# A minibinder against ribosomal protein bS18-alanine N-acetyltransferase

The target was [ribosomal protein bS18]-alanine N-acetyltransferase from a Gammaproteobacteria bacterium.

Target sequence: MNIRLSSLDDISAIIAIEQATNETPWTKEQFISSMEAGHYSNVMELKKSVIGFSIFSLIVPEAHLLNIALLHEHQGKGLGRNLLEHTAFQSKTLGAKILFLEVRVSNKKAIRLYESMGFVKDAIRANYYSGKLKEDALLMSLKL

Starting binder sequence: MLTYQLMLRETAILNDPGSTAEERRRAYRELARLTERSIRVHHRMLRSASGHQRDILRRGIVIYKFRLRAIRRAAAEDAARAAQ

The two are predicted to dock like this:
């Protein structure tokens, strides 16, 4: 298992994972814009196959996790935690003092994971997520 | 190369004691260009962003504009030292 910074060659794999795992996936244009804006991106590899990714914005002293995903068949094995821990460590190494994220209030599994890593609940944003039913976002942060 | 990789490369040149004045001048110019482009892309993304994403993008624009001024000031100071 390896986690590394993304290259342009990874974009197709990242899009495929996003489409397979997100109800409202980012478009190719959103990924390209994010990369052009200077956001950081990692991929998780298992046996030379890309199985997950993370994207974060770094505006020192803040980092903001913008997207994180892991293929369903690789979930529930601690790999999501490893990917997020690597992302947090990388943010800290680059000068961030705090890492923010947003999560659907209904996503209790993700919230429990984030709390187990030391993330604390900051605020709720009403009707933040679109889709079939609008849903509130929970804003969380981790002191680095 | 992705934008953050390019920015890291130019920063490494500026931090390398072995870099020549010309190499440093080119690195400052490239950092300024990349920072200007990032600001433009942030404005473009802001047109379709909502919620907390808008807040993140707005903060990014403010900080990147501050960085751009700092880059230009550092470049001018470096050029003055190299001319002596």

All structures and binding outcomes described here were predicted by computation, and none was measured in an experiment.

## The binder's N-terminus and its other contact patches

The first step, L2M/S38Q, gave a predicted loss. In the starting design, binder Leu2 lay in the N-terminal loop against target Ser7, Leu8 and Met35, while binder Ser38 on helix 2 hydrogen-bonded to the backbone of target Ala37. The variant could not be placed reliably, so its new contacts were unknown. Glutamine may have been too long to reproduce serine's close bond, or flexible methionine may have fitted less well than leucine.

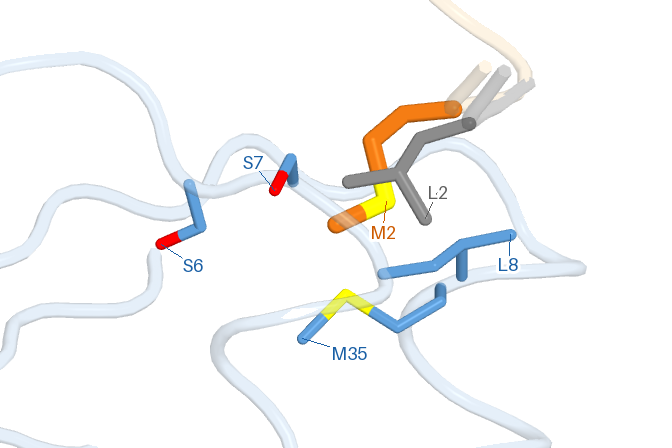
L2M is shown with the old side chain in gray, the new one in orange, and target Ser6, Ser7, Leu8 and Met35 in blue. Throughout, dashed lines are the polar contacts of just the one model drawn; some don't hold up in repeat predictions, and the text doesn't count them.

Y4R/V41H also reduced predicted binding. Binder Tyr4, on helix 1, had rested against target Leu5 and Tyr40 and hydrogen-bonded to the target backbone at Ser6 and Ser41. Binder Val41 had covered target Glu36 and Ala37. No dependable model of the new complex emerged, but both substitutions put more polar groups at packing positions, and either could have been responsible.

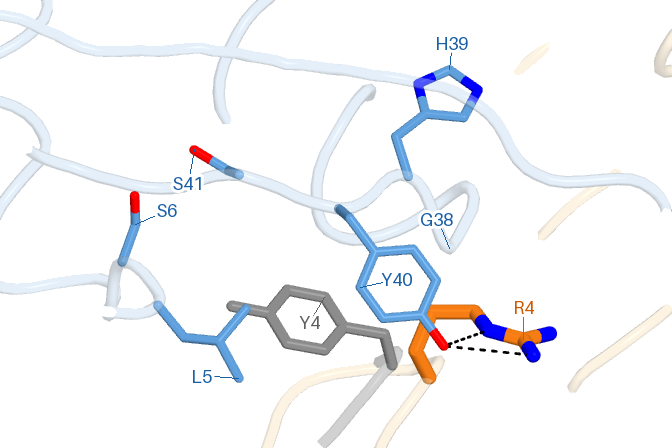
Y4R is shown beside target Leu5, Ser6, Tyr40 and Ser41.

With R44K/M45Q/R59Y, the predicted loss was large. The baseline had salt bridges from binder Arg44 to target Glu36 and from binder Arg59 to target Glu62, and its Met45 leaned on target Ser33. The variant's position was uncertain, although tyrosine could not have supplied the charge for the second bridge, and glutamine replaced a nonpolar side chain with an amide.

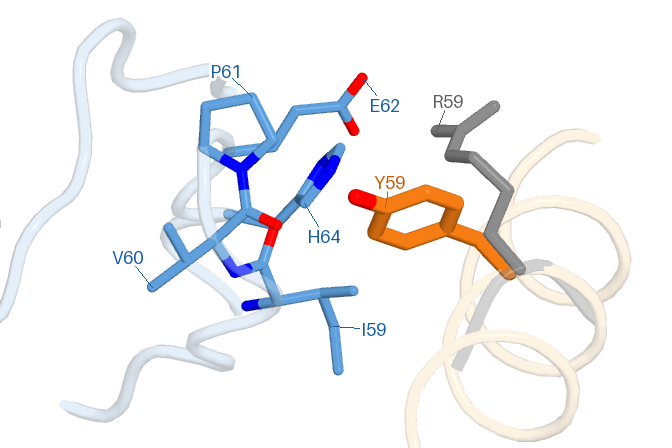
R59Y is shown near target Ile59, Glu62 and His64, with the variant laid onto the baseline's pose.

Y4D/R44N/R67Y made a much poorer predicted binder, with no well-defined placement. It removed both the binder's ring beside target Leu5 and Tyr40 and its positive charge opposite target Glu36. Binder Arg67 had only grazed target Leu58, Ile59 and Val60. A short carboxylate seemed ill suited to the surface that Tyr4 had covered, though its share of the loss could not be separated out.

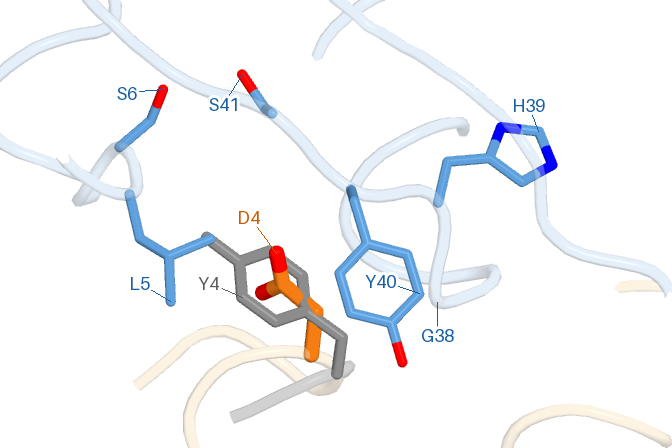
Y4D is shown with target Leu5, Ser6 and the stretch from Gly38 to Ser41.

Y4Q/L8F/I56R was predicted to be deleterious. Binder Tyr4 and Leu8 had both contacted target Tyr40, and binder Ile56 had lightly touched target Leu66. The new contacts could not be read with confidence. Adding a ring at position 8 evidently did not rescue a design that had lost one at position 4 and acquired a charge near a target leucine. The starting design remained the baseline.

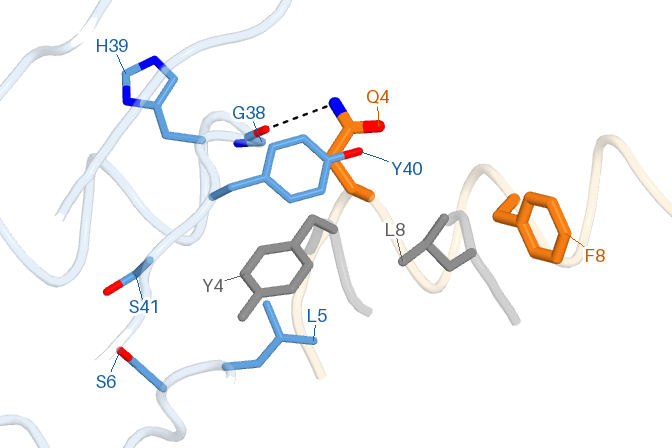
Y4Q and L8F are shown alongside target Leu5, His39 and Tyr40.

## Helices 2 and 3 opposite target Ser33 and Ile59

The single substitution I63L improved predicted binding and was carried forward. This residue on binder helix 3 lay against target Ile59, a strand residue, both before and after the change. The contacts therefore did not explain the gain. Leucine generally favors a helix more than its beta-branched isomer does, and its shape may also have fitted this surface better.

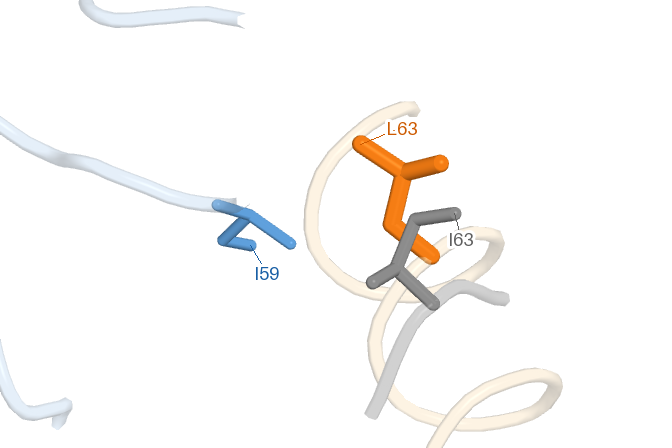
I63L is shown next to target Ile59.

On that baseline, L8Q/R59F/Y64N brought a large predicted loss. Binder Arg59 had lain along target Glu62 and formed a salt bridge with it, whereas phenylalanine only brushed target Glu62 and His64. Binder Tyr64 had rested on target Ile59, which asparagine scarcely reached. Binder position 8 stayed in marginal contact with target Tyr40, and binder Tyr4 picked up target His39. The weakened hold of helix 3 was a plausible cause.

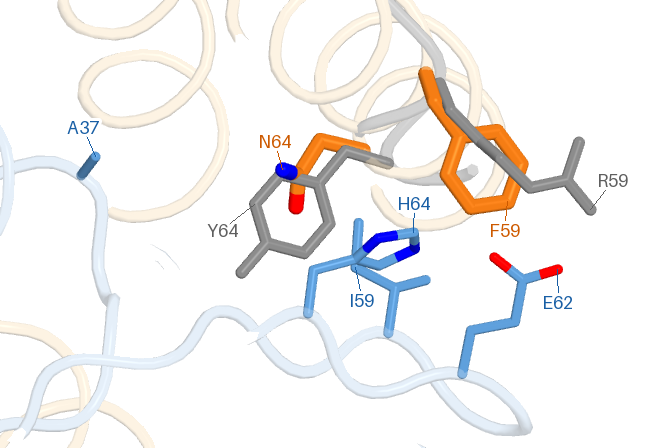
R59F and Y64N are shown with target Ala37, Ile59, Glu62 and His64.

M45S alone sharply reduced predicted binding. In this baseline, binder Met45 reached from helix 2 across target Ser33, Ser34 and His39, and with serine the binder had no reliable bound position. Because nothing else changed, the loss belonged to this residue. The site probably needed methionine's long nonpolar chain, even though the target residues around it were polar.

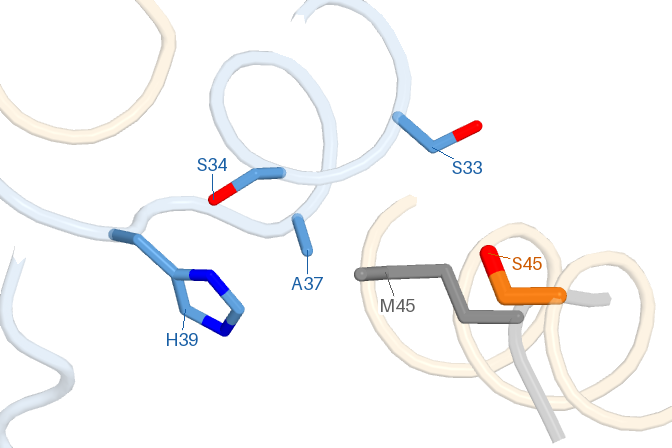
M45S is shown among target Ser33, Ser34, Ala37 and His39.

M45Q/I56L was likewise expected to hurt badly, and its geometry was unresolved. Glutamine preserved much of methionine's reach toward target Ser33, Ser34 and His39, which suggested that length without nonpolar character was insufficient. That inference was tentative, since binder Ile56 had been lying against target His64 and Leu66, and leucine might have disturbed that fit.

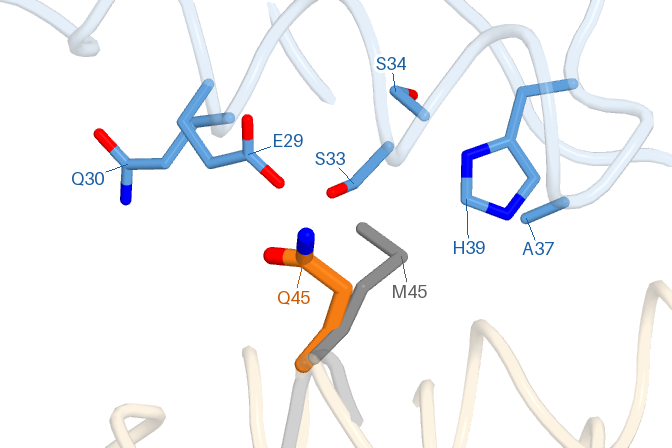
M45Q is shown near target Ser33, Ser34, Ala37 and His39, with the variant superimposed on the baseline's pose.

G51Q/Y64E left predicted binding essentially unchanged and was not kept. Binder Gly51, in a loop, had made no persistent contact, and glutamine just reached target Tyr128. Next to it, binder His52 gained packing and a backbone hydrogen bond with target Tyr128 but lost target Leu139. Binder Glu64 still lay against target Ile59, as tyrosine had, so that contact did not seem to require a ring. Glutamate's extra methylene may have given it the reach that asparagine lacked.

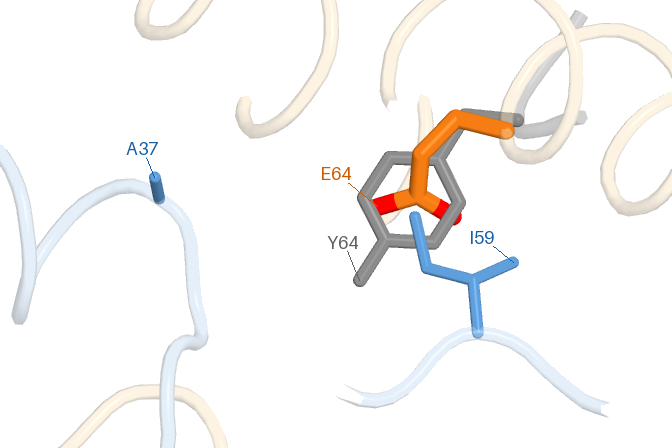
Y64E is shown beside target Ala37 and Ile59.

## Binder Leu8 and the polar contacts of helix 3

L8K/R37P was predicted to be strongly deleterious, and the complex could not be modelled with confidence. Both binder residues had been peripheral, with Leu8 skimming target Tyr40 and Arg37 skimming target Glu36, so those contacts explained little. Proline lacks the backbone NH needed within a helix and may have distorted helix 2, though lysine could also have contributed.

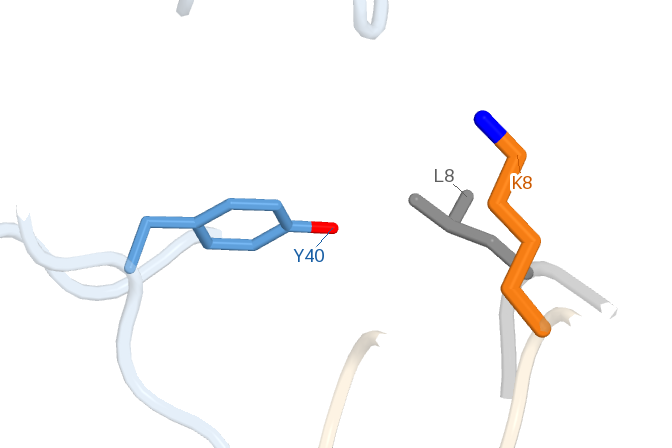
L8K is shown next to target Tyr40.

Another large predicted loss followed L8Q/M45S. The binder gave up the methionine that had spanned target Ser33, Ser34 and His39, and again had no settled placement. Since M45S had done comparable damage alone, this step said little about glutamine near target Tyr40.

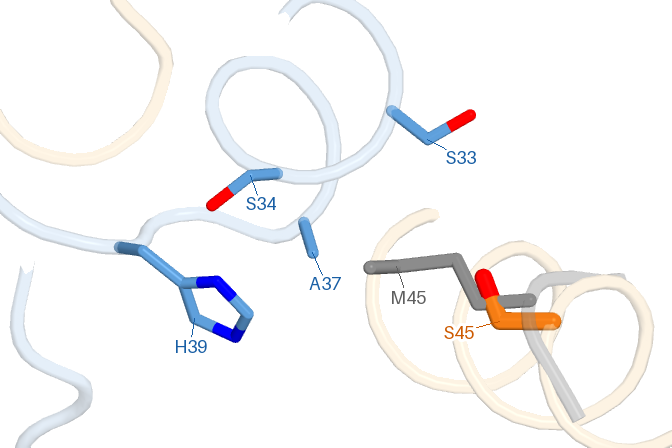
M45S is shown with target Ser33, Ser34, Ala37 and His39.

H52E/R59D produced a far poorer predicted binder. Binder His52 had sat against target Glu102 and Leu139, and binder Arg59 had paired with target Glu62. The new arrangement was uncertain, but in the old one each substitution would have brought a carboxylate toward a target glutamate. Charge repulsion, together with the missing salt bridge, was the likely explanation.

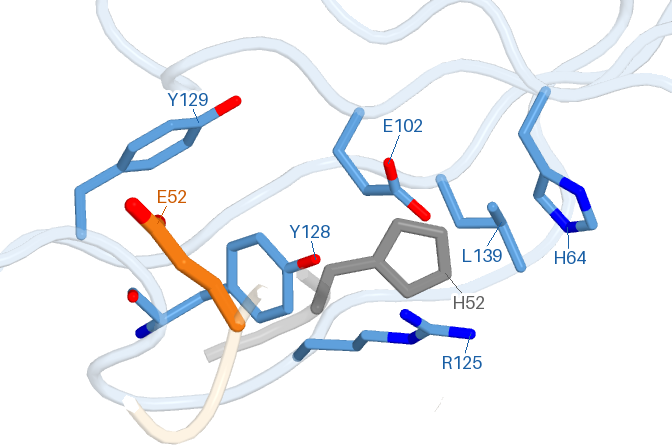
H52E is shown among target His64, Glu102, Arg125, Tyr128 and Leu139.

L8I on its own reduced predicted binding, leaving the I63L design as the baseline. Both isomers made only glancing contact with target Tyr40, and binder His52 even gained contact with target Tyr128, so the interface offered no clear reason. Beta branching may have suited helix 1 less well, mirroring the result at binder position 63.

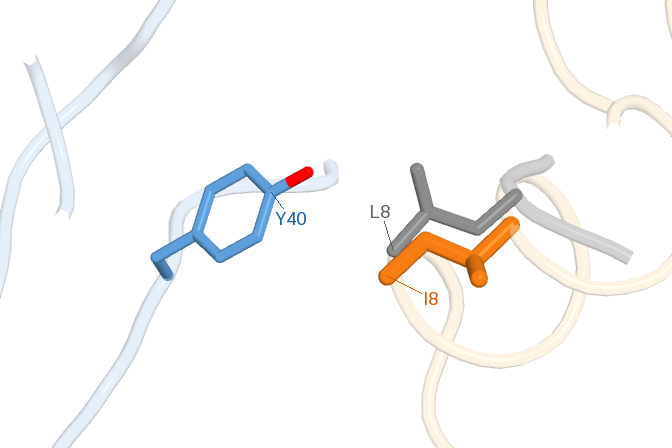
L8I is shown beside target Tyr40.

## The surfaces around target Glu102 and His39

R44Y/H52Y gave a predicted gain and became the baseline. Binder Tyr52 kept histidine's contacts with target Glu102 and Leu139 and extended to target Leu101 and Tyr128. It also hydrogen-bonded to the backbone of target Phe100 and made a backbone hydrogen bond with target Tyr128. At binder position 44, arginine's hydrogen bond to target Ser33 and salt bridge with Glu36 gave way to a hydrogen bond from tyrosine to target Glu29. The fuller fit of Tyr52 looked the likelier source of the gain, although neither substitution was tried alone.

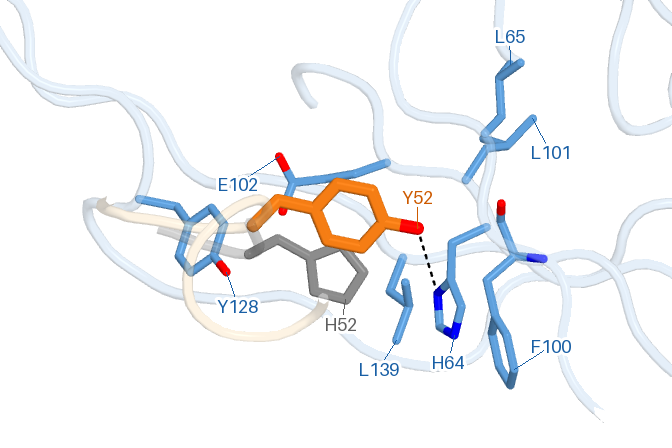
H52Y is shown with target Phe100, Leu101, Glu102, Tyr128 and Leu139.

Predicted binding improved again with H42Y/S50D/I56V, and all three substitutions were retained. Binder His42 had rested on target Ala37; tyrosine held that contact and added both packing and a hydrogen bond with target His39. Binder loop position 50 had no lasting contact as serine or aspartate, and the smaller Val56 kept target His64 while letting go of Leu66. The longer reach of Tyr42 offered a reasonable explanation, without excluding effects from the other two.

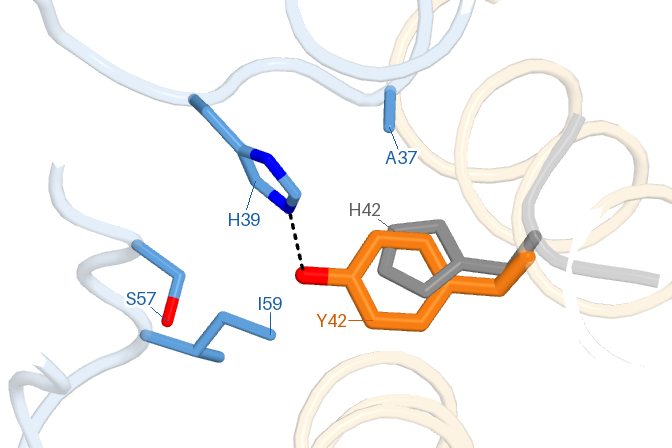
H42Y is shown near target Ala37, His39, Ser57 and Ile59.

L2K/R59K was expected to hurt substantially. Binder Lys2 hydrogen-bonded to target Ser6, including its backbone, but lost leucine's packing against target Ser7, Leu8 and Met35. Binder Lys59 preserved the salt bridge with target Glu62. Elsewhere, hydrogen bonds appeared to target Glu29, Tyr128 and Ser130, while binder Tyr4 and Tyr64 lost theirs to the target backbone and binder Leu63 lost contact with target Glu62. The new polar contacts apparently could not repay the lost packing, though a preference for arginine at position 59 remained possible.

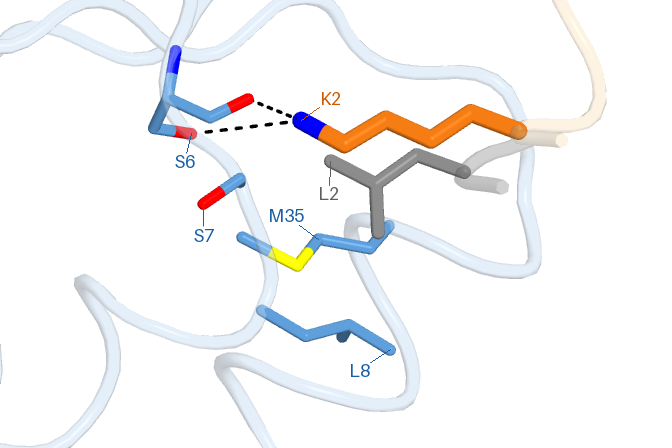
L2K is shown beside target Ser6, Ser7, Leu8 and Met35.

Y44H was predicted to be neutral, and tyrosine stayed. In this baseline, binder Tyr44 no longer bonded to target Glu29 and merely brushed target Ser33, while histidine made similarly faint contact with target Glu29. The position thus appeared to contribute little at this stage.

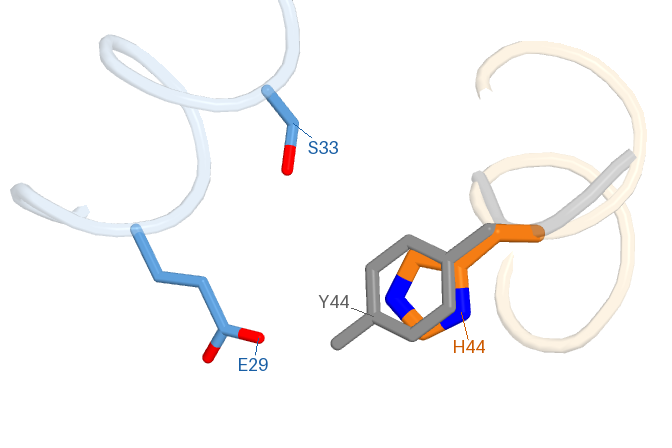
Y44H is shown with target Glu29 and Ser33.

Y4F/Q53M yielded a better predicted binder and was adopted. Binder Phe4 lost tyrosine's hydrogen bond to the backbone of target Ser6, but kept target Leu5 and Tyr40 and added His39. Nearby, binder Leu2 gained contact with target Ser6 and Ile11. On helix 3, Gln53 had lacked a consistent partner, whereas methionine settled against target Trp26 and Leu66, a nonpolar surface well suited to its flexible thioether. Either substitution could have driven the gain, but the hydroxyl at position 4 was dispensable in this combination.

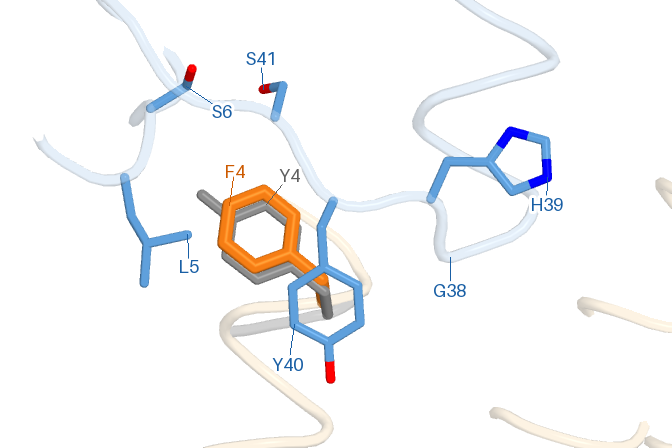
Y4F is shown among target Leu5, Ser6, His39 and Tyr40.

## The interface as a whole

That last step gave the best design, which carried Y4F/H42Y/R44Y/S50D/H52Y/Q53M/I56V/I63L. Its predicted binding was greatly improved over the start, and its interface was modelled with confidence.

Final binder sequence: MLTFQLMLRETAILNDPGSTAEERRRAYRELARLTERSIRVYHYMLRSADGYMRDVLRRGIVLYKFRLRAIRRAAAEDAARAAQ

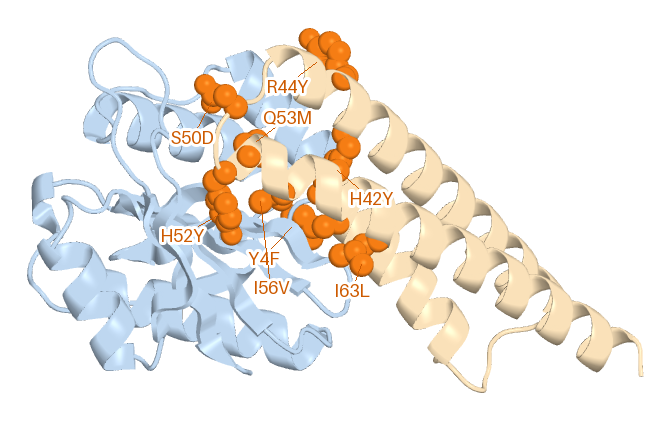
The whole final complex is shown with the target in pale blue, the binder in pale orange, and side chains that differ from the start as orange spheres.

At the binder's N-terminus, the predictions favored nonpolar packing: leucine at position 2 against target Leu8, Ile11 and Met35, an aromatic ring at position 4 against target Leu5 and Tyr40, and leucine over isoleucine at position 8. On helix 2, the clearest requirement was Met45 over target Ser33 and Ser34. It was accompanied by binder Tyr42 reaching target His39, and by binder Ser38 and Val41 at target Ala37.

On helix 3, the predictions favored Tyr52, whose ring and hydrogen bonds engaged target His64, Phe100 to Glu102, Tyr128 and Leu139. They also favored designs with Met53 against target Trp26 and Leu66, a compact aliphatic residue at position 56, Arg59 opposite target Glu62, and Leu63 against target Ile59. Binder positions 44, 51 and 64 tolerated some variation. The preferences at positions 8, 45 and 63 rested on single substitutions, while the others were inferred from combined changes and modelled contacts.

The predictions disfavored designs with polar or charged replacements at binder positions 2, 4 and 45, acids facing target Glu62 and Glu102, or proline within helix 2. Overall, they favored well-fitted aromatic and nonpolar side chains, with hydrogen bonds added to that packing and never at its expense.